Target, an RNA-binding S4 domain-containing protein from Thermodesulfobacteriota: MTEQAVRSAVIHTPFIELDKLLKRENLAATGGEAGLLIAAGLVRVNGEIERRKRRKLYPGDRVATGEKRLEVVTVLQE

Starting antibody Fv, numbered sequentially along each chain: VH: EVQLVESGGGLVQPGGSLRLSCAASGFTSSNSNMHWVRQAPGKGLEWVASIVTFIGSTSYADSVKGRFTISADTSKNTAYLQMNSLRAEDTAVYYCARLSVDDDEDDDDYLIKKLYWGQGTLVTVSS VL: DIQMTQSPSSLSASVGDRVTITCRASQSDLHTLAWYQQKPGKAPKLLIYSGSNLESGVPSRFSGSRSGTDFTLTISSLQPEDFATYYCQQLYDPRLTFGQGTKVEIK

Backbone model:
């Protein structure tokens, strides 16, 4: 087992939608790419395949796409 | 007008190789989720391989792992299936299919998904 | 892996009959299911996408519905051109999964 990389995705709002997070974090260049990742079942939220492009992500939620992993955090809480 | 055109099928001996191509046209994006699906004579549809072109993610049916390789050239809007170590049971019509997704809209939480299909190319593996 | 159980494997019907074909998904993700018609020597033709959406140009006698993990394709009044093989299909974790097919034959 190699090291597991998780980086923080800082938000300033109570939540961020999944497709917006993927774009903002450069995991997808466009809404179309974000939609394709989600539709293909390549995006997991908290370990489960997420199929909703507008899934709300709150602080503490973990998003994975392929080998890239993010933990959603807030500036004021972190 | 969207279109998918497969090519590269033909007759090949067991143990041989073929490379199939799937040329896409009329789509507004070169980024895609492409699939190969085959149908042996008189049989149902069998998924073979998939690729998400802009991240290079690939997946394969167990029956072809290690023998077939899916790839894409996004600059040509073309996906490929490299088939090595061919066997008689690989005889089939091979279709390519491309996932289309409604990537933006209103308050719909769920994506609308369609597959577009090519006309197929026949691969015959026989002595 | 997702498995698709399609039934019946074949049926015989007369023109004008109501025909029902069922596909049961092994996973709870129910929003990606499509129905296809295939005639000999031709590529599958999309009838229904995303569970219940009718593809453009497909006659309104075709409809798709869902009850739990069971999806149903209905042909309300079978026409001569509807004798074909029908497949359900789901996209999950980029692989496609197909039902085994239902051959609709003339009685």
């Amino acid at each position: 087992m190699t090291e597991q990389a998780v980086r923080s995705a800082v938000i300033h709002t109570p939540f961020i939608e999944l497709d917006k997070l993927l774009k903002r974090e450069n995991l997808a260049a466009t809404g179309g790419e974000a939609g394709l990742l989600i539709a293909a079942g390549l995006v997991r939220v908290n370990g489960e395949i997420e199929r909703r492009k507008r899934r709300k992500l709150y602080p503490g939620d973990r998003v994975a796409t392929g080998e890239k992993r993010l933990e959603v955090v807030t500036v004021l809480q972190e | 007008e969207v279109q998918l055109v497969e090519s590269g099928g033909g007759l090949v001996q067991p143990g041989g190789s073929l490379r199939l191509s799937c040329a896409a046209s009329g789509f507004t994006s070169s980024n895609s989720n492409m699939h190969w699906v085959r149908q042996a004579p008189g049989k149902g549809l069998e998924w073979v391989a998939s690729i998400v072109t802009f991240i290079g993610s690939t997946s394969y049916a167990d029956s072809v792992k290690g023998r077939f390789t899916i790839s894409a050239d996004t600059s040509k809007n073309t996906a490929y299936l490299q088939m090595n170590s061919l066997r008689a049971e690989d005889t089939a019509v091979y279709y390519c299919a491309r996932l289309s997704v409604d990537d933006d809209e209103d308050d719909d939480d769920y994506l609308i998904k369609k597959l577009y299909w090519g006309q197929g190319t026949l691969v015959t593996v026989s002595s | 892996d997702i498995q698709m159980t399609q039934s019946p494997s074949s049926l015989s019907a007369s023109v004008g009959d109501r025909v029902t074909i069922t596909c049961r998904a092994s996973q709870s993700d129910l929003h990606t299911l499509a129905w296809y018609q295939q005639k000999p020597g031709k590529a599958p033709k999309l009838l229904i996408y995303s569970g219940s959406n009718l593809e453009s140009g497909v006659p309104s006698r075709f409809s798709g519905s869902r009850s739990g993990t069971d999806f149903t394709l209905t042909i309300s009044s079978l026409q001569p051109e509807d004798f074909a093989t029908y497949y359900c299909q789901q996209l999950y974790d980029p692989r496609l999964t197909f039902g085994q097919g239902t051959k609709v034959e003339i009685k």

Nothing here was tested at the bench: all structures and effects on binding are computed predictions.

Round 1. The starting design has no reliable placement on the target, so heavy-chain Asn31 in CDR-H1 has no known partners. What happens on changing Asn31 to Phe?

Result: The mutation is predicted to impair binding and is dropped. The placement stays uncertain, so contacts cannot explain why.

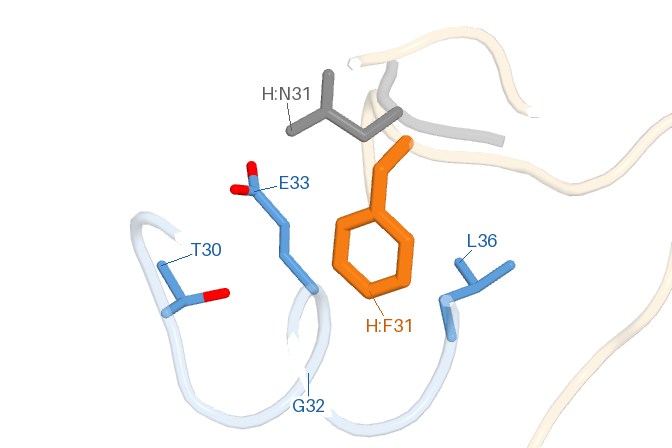
Heavy-chain Asn31 to Phe with target Thr30, Glu33 and Leu36, showing the old side chain in gray, the new one in orange and target residues in blue. Here and below, any dashes link polar atoms that lie close in one sampled model; the text goes by what most predictions agree on, which may be fewer bonds.

Round 2. Neighboring heavy-chain Ser32 also has no established contacts. What does Ser32 to Gly do?

Result: The calculation finds essentially no difference. Gly32 brushes target Leu36, but the starting design remains the running best.

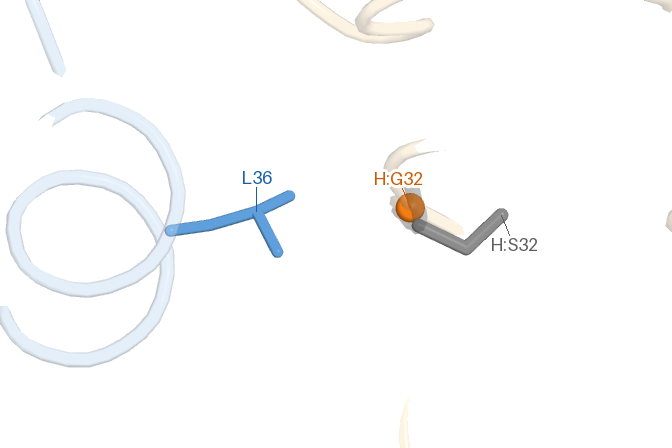
Heavy-chain Ser32 to Gly with target Leu36.

Round 3. How does the design respond to heavy-chain Asn33 to Val in CDR-H1, together with Val101 to Pro and Glu105 to Ser in CDR-H3? None of these residues has a known partner yet.

Result: The set is disfavored by the calculation and discarded. With the pose still unresolved, no single mutation can be blamed.

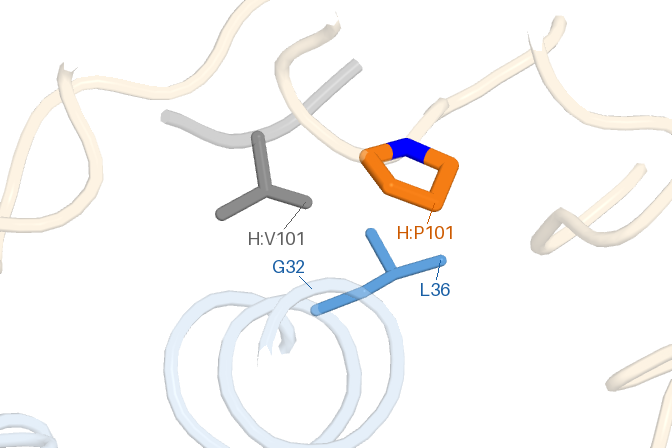
Heavy-chain Val101 to Pro with target Gly32 and Leu36, the old binder laid onto the new pose.

Round 4. What comes of pairing heavy-chain Asn31 to Arg with light-chain Pro94 to Ala in CDR-L3, both at positions without established contacts?

Result: The pair is predicted to stabilize the complex and becomes the running best, now with a defined pose. Arg31 lies against target Glu33 and forms a salt bridge with it. Ala94 touches target Leu42 and makes a backbone-to-backbone hydrogen bond with target Ala40. Unlike proline, alanine has a backbone NH to donate, which may matter here, though neither mutation was tried alone.

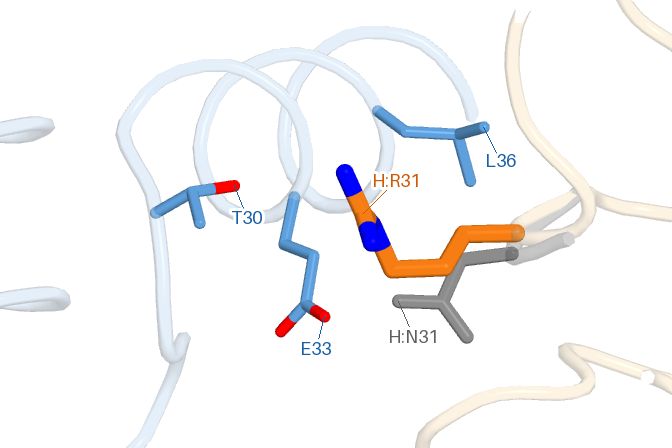
Heavy-chain Asn31 to Arg with target Thr30, Glu33 and Leu36.

Round 5. Heavy-chain Ser32 grazes target Leu36. Heavy-chain Asp109 shares a backbone hydrogen bond with target Lys53 and a salt bridge with target Arg54. Light-chain Leu91 rests on target Ala40 and hydrogen-bonds through backbone to target Arg51. What if they change together, Ser32 to Ile, Asp109 to Ser and Leu91 to Val?

Result: The trio is predicted to destabilize the complex severely and is rejected. The pose becomes unreliable. Lost charge at 109, shorter reach at 91 or crowding at 32 could each contribute.

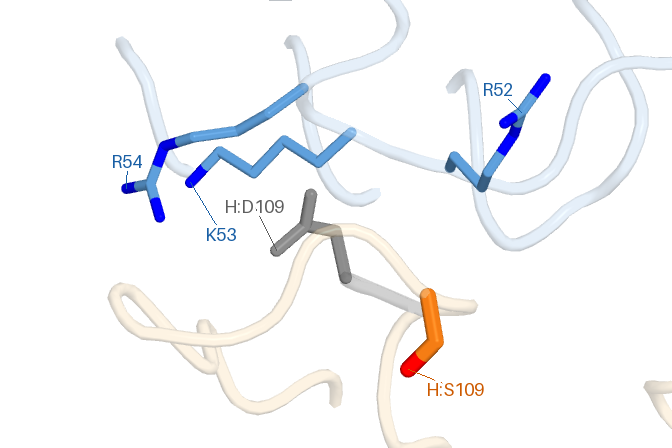
Heavy-chain Asp109 to Ser with target Arg52, Lys53 and Arg54.

Round 6. Heavy-chain Phe54 in CDR-H2 lies across Glu33, Leu36 and Leu37 on a target helix. What is the effect of Phe54 to Pro?

Result: The calculation disfavors it, and Phe54 stays. No dependable pose remains. Proline probably cannot cover the helix surface as the aromatic ring does, and it also constrains the loop.

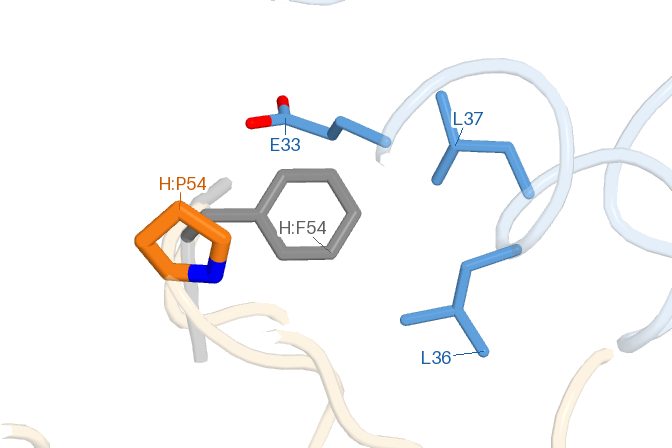
Heavy-chain Phe54 to Pro with target Glu33, Leu36 and Leu37.

Round 7. Leucine is hydrophobic and flexible. How does heavy-chain Phe54 to Leu fare against the same helix residues?

Result: Binding is predicted to be greatly impaired, and the mutation is dropped. The antibody again loses its defined placement, suggesting that hydrophobicity alone cannot replace a broad, flat ring.

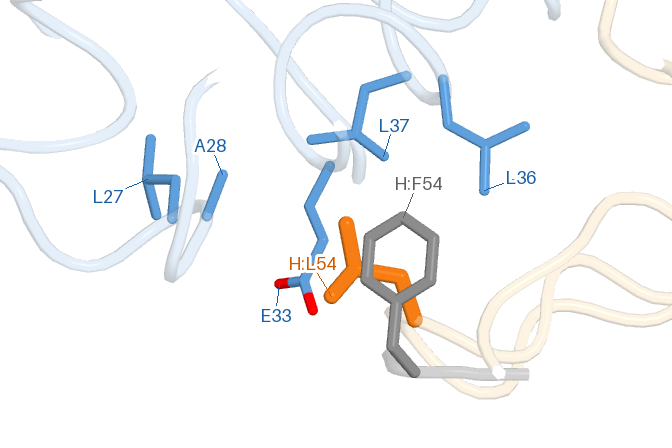
Heavy-chain Phe54 to Leu with target Glu33, Leu36 and Leu37.

Round 8. Heavy-chain Arg31 touches target Glu33 and pairs with its charge. What follows from Arg31 to Val?

Result: This mutation is favored by the calculation and joins the running best. Val31 still sits against Glu33, while heavy-chain Asp109 shifts its packing from target Arg54 to Arg52. The salt bridge at 31 appears dispensable, perhaps because exposed ion pairs gain little over contact with water. The contacts do not clearly explain the improvement.

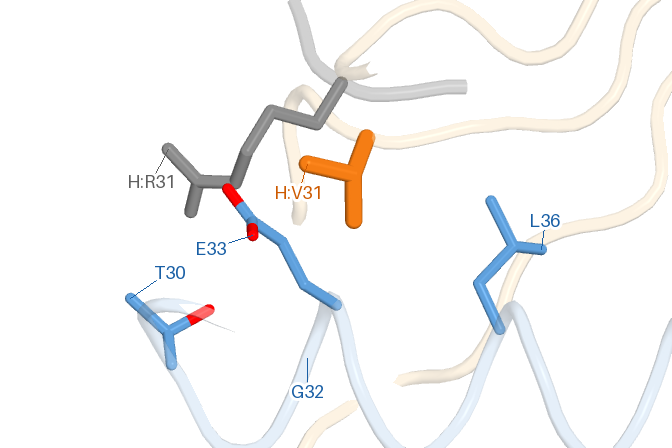
Heavy-chain Arg31 to Val with target Thr30, Gly32, Glu33 and Leu36.

Round 9. In CDR-H3, heavy-chain Tyr110 leans against Arg51 and Arg52 in a target loop. What does Tyr110 to Ser do?

Result: It is predicted to destabilize the complex, so Tyr110 is retained. Ser110 makes no lasting contact. Heavy-chain Val31 loses target Glu33, and heavy-chain Leu99 loses target Ala39 and Ala40. Heavy-chain Ile55, Val101 and Asp103 pick up target Leu37, Ala39 and Lys53, respectively, apparently without compensating. An aromatic face suits arginine side chains, and serine is probably too short to reach them.

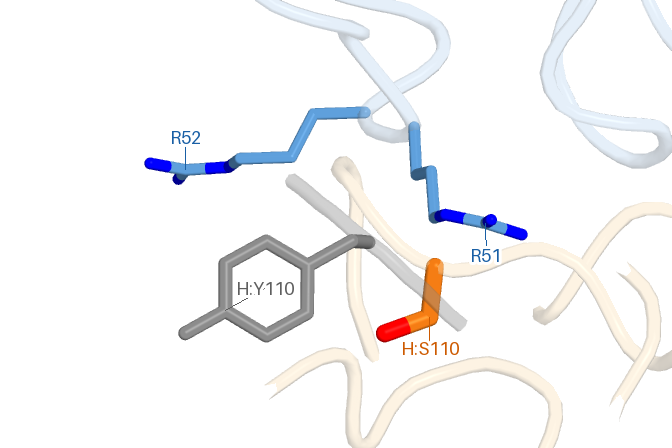
Heavy-chain Tyr110 to Ser with target Arg51 and Arg52.

Round 10. What about heavy-chain Phe54 to Ile, which offers a β-branched side chain where the ring meets target Glu33, Leu36 and Leu37?

Result: The calculation strongly disfavors it, and it is set aside. The pose is no longer trustworthy. Proline, leucine and isoleucine all fall short, which points to a need for the ring's size and shape.

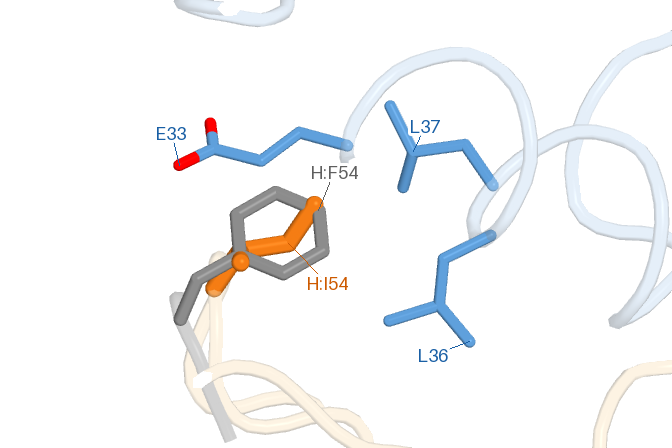
Heavy-chain Phe54 to Ile with target Glu33, Leu36 and Leu37.

Round 11. Heavy-chain Val52 in CDR-H2 only skims target Leu36 and Leu42, and heavy-chain Asp108 in CDR-H3 skims target Arg54. How do Val52 to Arg and Asp108 to Gly fare together?

Result: A large destabilization of the complex is predicted, and neither is kept. No clear pose survives. A long, charged side chain may fit poorly beside the leucines, while glycine removes an acid near a basic loop and loosens CDR-H3. The two effects cannot be separated.

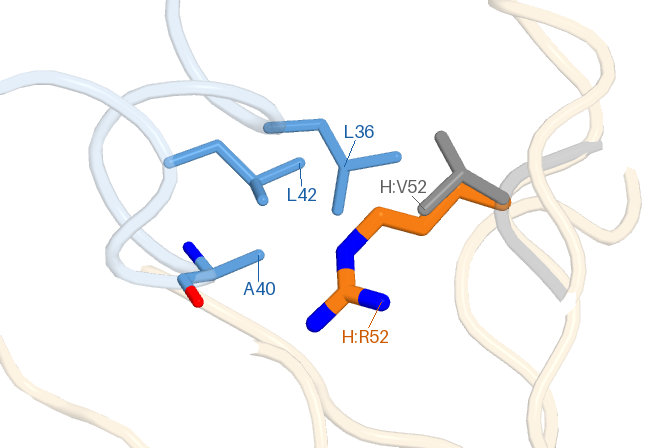
Heavy-chain Val52 to Arg with target Leu36, Ala40 and Leu42, the variant laid onto the earlier design's pose.

Round 12. Light-chain Tyr92 in CDR-L3 rests against target Ile49. What happens with Tyr92 to Arg?

Result: The mutation is predicted to improve binding and is carried forward. Arg92 keeps the Ile49 contact, although it sits near the like charges of target Arg44 and Arg51. Next door, light-chain Asp93 gains a salt bridge with target Arg44 and a backbone-to-backbone hydrogen bond with target Gly41. Those gains plausibly outweigh the repulsion.

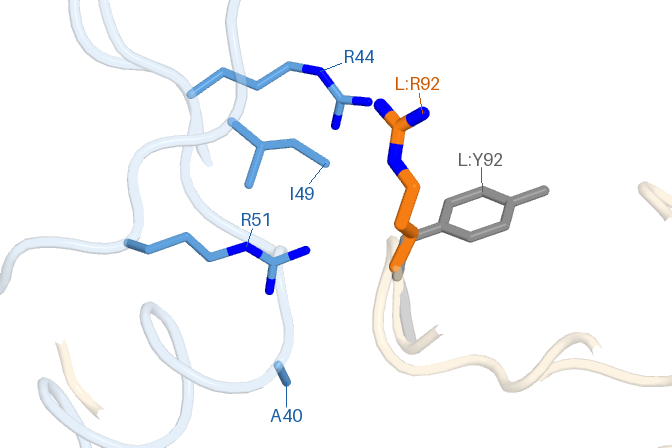
Light-chain Tyr92 to Arg with target Ala40, Arg44, Ile49 and Arg51.

Round 13. Heavy-chain Asn33 contacts target Leu36, while light-chain Ala94 touches target Leu42 and hydrogen-bonds to the backbone of target Ala40. What results from Asn33 to Ser plus Ala94 to Phe?

Result: The pair is predicted to impair binding sharply and is discarded. The placement becomes uncertain. A ring at 94 may crowd the close backbone approach, or serine may be too short at 33.

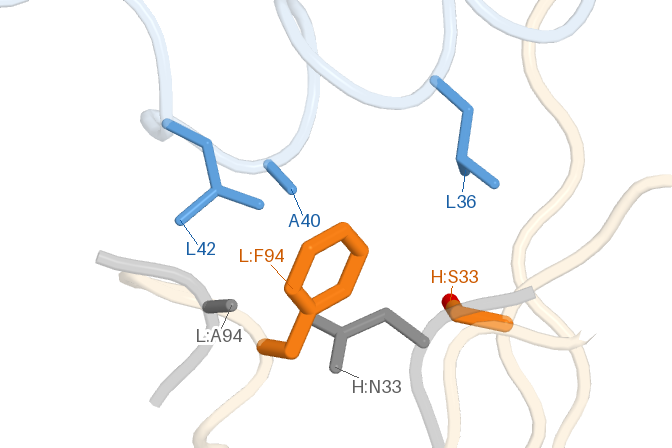
Light-chain Ala94 to Phe and heavy-chain Asn33 to Ser with target Leu36, Ala40 and Leu42.

Round 14. Heavy-chain Ser29 in CDR-H1 has no stable partner, heavy-chain Val31 meets target Glu33 and Leu36, and heavy-chain Lys113 in CDR-H3 touches target Ala39. What do Ser29 to Leu, Val31 to Arg and Lys113 to Ala do in combination?

Result: The calculation favors the set, which becomes the running best. Leu29 stays clear of the target, Arg31 restores the Glu33 salt bridge, and Ala113 only grazes Ala39. Heavy-chain Asp108 gains a backbone hydrogen bond to target Arg54, while heavy-chain Leu99 loses target Leu36 and Ala39. Removing a positive charge near a basic target may help. Since valine beat arginine in round 8, the credit cannot simply go to Arg31.

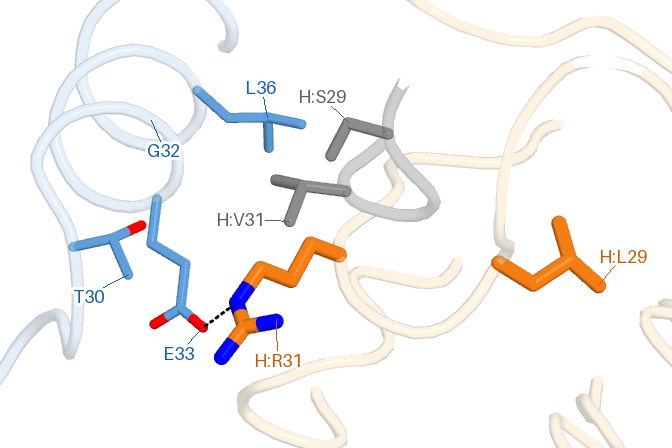
Heavy-chain Val31 to Arg and Ser29 to Leu with target Thr30, Gly32, Glu33 and Leu36.

Round 15. Heavy-chain Asn33 sits against hydrophobic target Leu36. How does Asn33 to Phe fare?

Result: It is predicted to destabilize the complex greatly, so Asn33 stays. Phe33 contacts target Ala40 instead of Leu36, and heavy-chain Leu99 loses its own contact with Ala40. The ring seems to displace a neighbor in a space already filled.

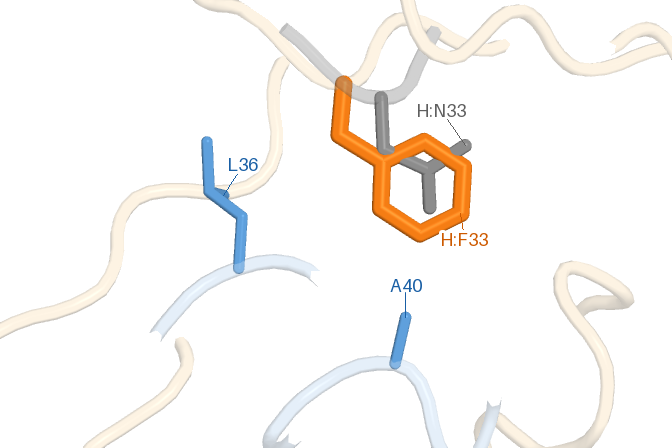
Heavy-chain Asn33 to Phe with target Leu36 and Ala40.

Round 16. Heavy-chain Ser100 in CDR-H3 has no persistent contact with the target. What does Ser100 to Gly change?

Result: Predicted binding is about the same, and the mutation is not adopted. Gly100 also stays off the target, consistent with a side chain that contributes little.

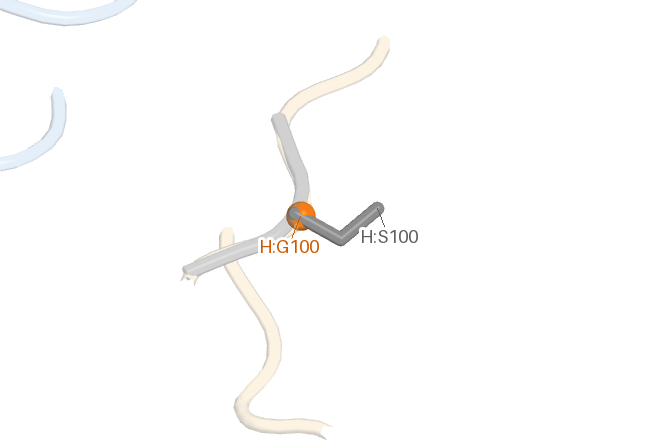
Heavy-chain Ser100 to Gly, with no target residue close enough to be drawn.

The best design overall comes from round 14. It carries heavy-chain Ser29 to Leu, Asn31 to Arg and Lys113 to Ala, with light-chain Tyr92 to Arg and Pro94 to Ala. The calculation favors it far above the start and models its interface with confidence.

Final sequence: VH: EVQLVESGGGLVQPGGSLRLSCAASGFTLSRSNMHWVRQAPGKGLEWVASIVTFIGSTSYADSVKGRFTISADTSKNTAYLQMNSLRAEDTAVYYCARLSVDDDEDDDDYLIAKLYWGQGTLVTVSS VL: DIQMTQSPSSLSASVGDRVTITCRASQSDLHTLAWYQQKPGKAPKLLIYSGSNLESGVPSRFSGSRSGTDFTLTISSLQPEDFATYYCQQLRDARLTFGQGTKVEIK

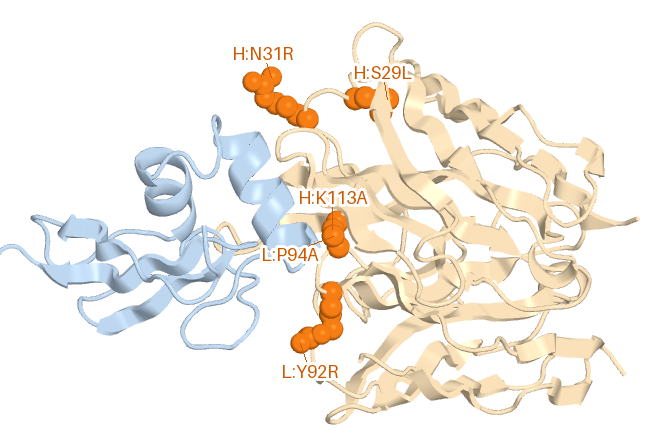
The final complex, with the target pale blue, the binder pale orange and side chains that differ from the start as orange spheres.

On the target helix from Glu33 to Ala40, the predictions favor an aromatic ring at heavy-chain 54 and a compact residue such as Asn at heavy-chain 33, supported by hydrophobic heavy-chain Leu99, Val101 and Leu111. Heavy-chain 31 accepts Arg or Val against target Glu33.

Along the basic target loop from Arg51 to Arg54, the favored design uses the ring of heavy-chain Tyr110, salt bridges from heavy-chain Asp103 and light-chain Asp29, and backbone hydrogen bonds involving heavy-chain Asp108 and Asp109 and light-chain Leu91. Light-chain His31 and Thr32 also flank target Arg51. Around target Ala40 to Ile49, it uses a long side chain at light-chain 92, an acid at 93 facing target Arg44, and a small Ala94 that lets the backbones meet.

The predictions argue against giving up the ring at heavy-chain 54 or 110, or adding one at heavy-chain 33. With less certainty, because these mutations came in groups, they also discourage bulk at light-chain 94, Arg at heavy-chain 52 and removal of the acids at heavy-chain 108 and 109.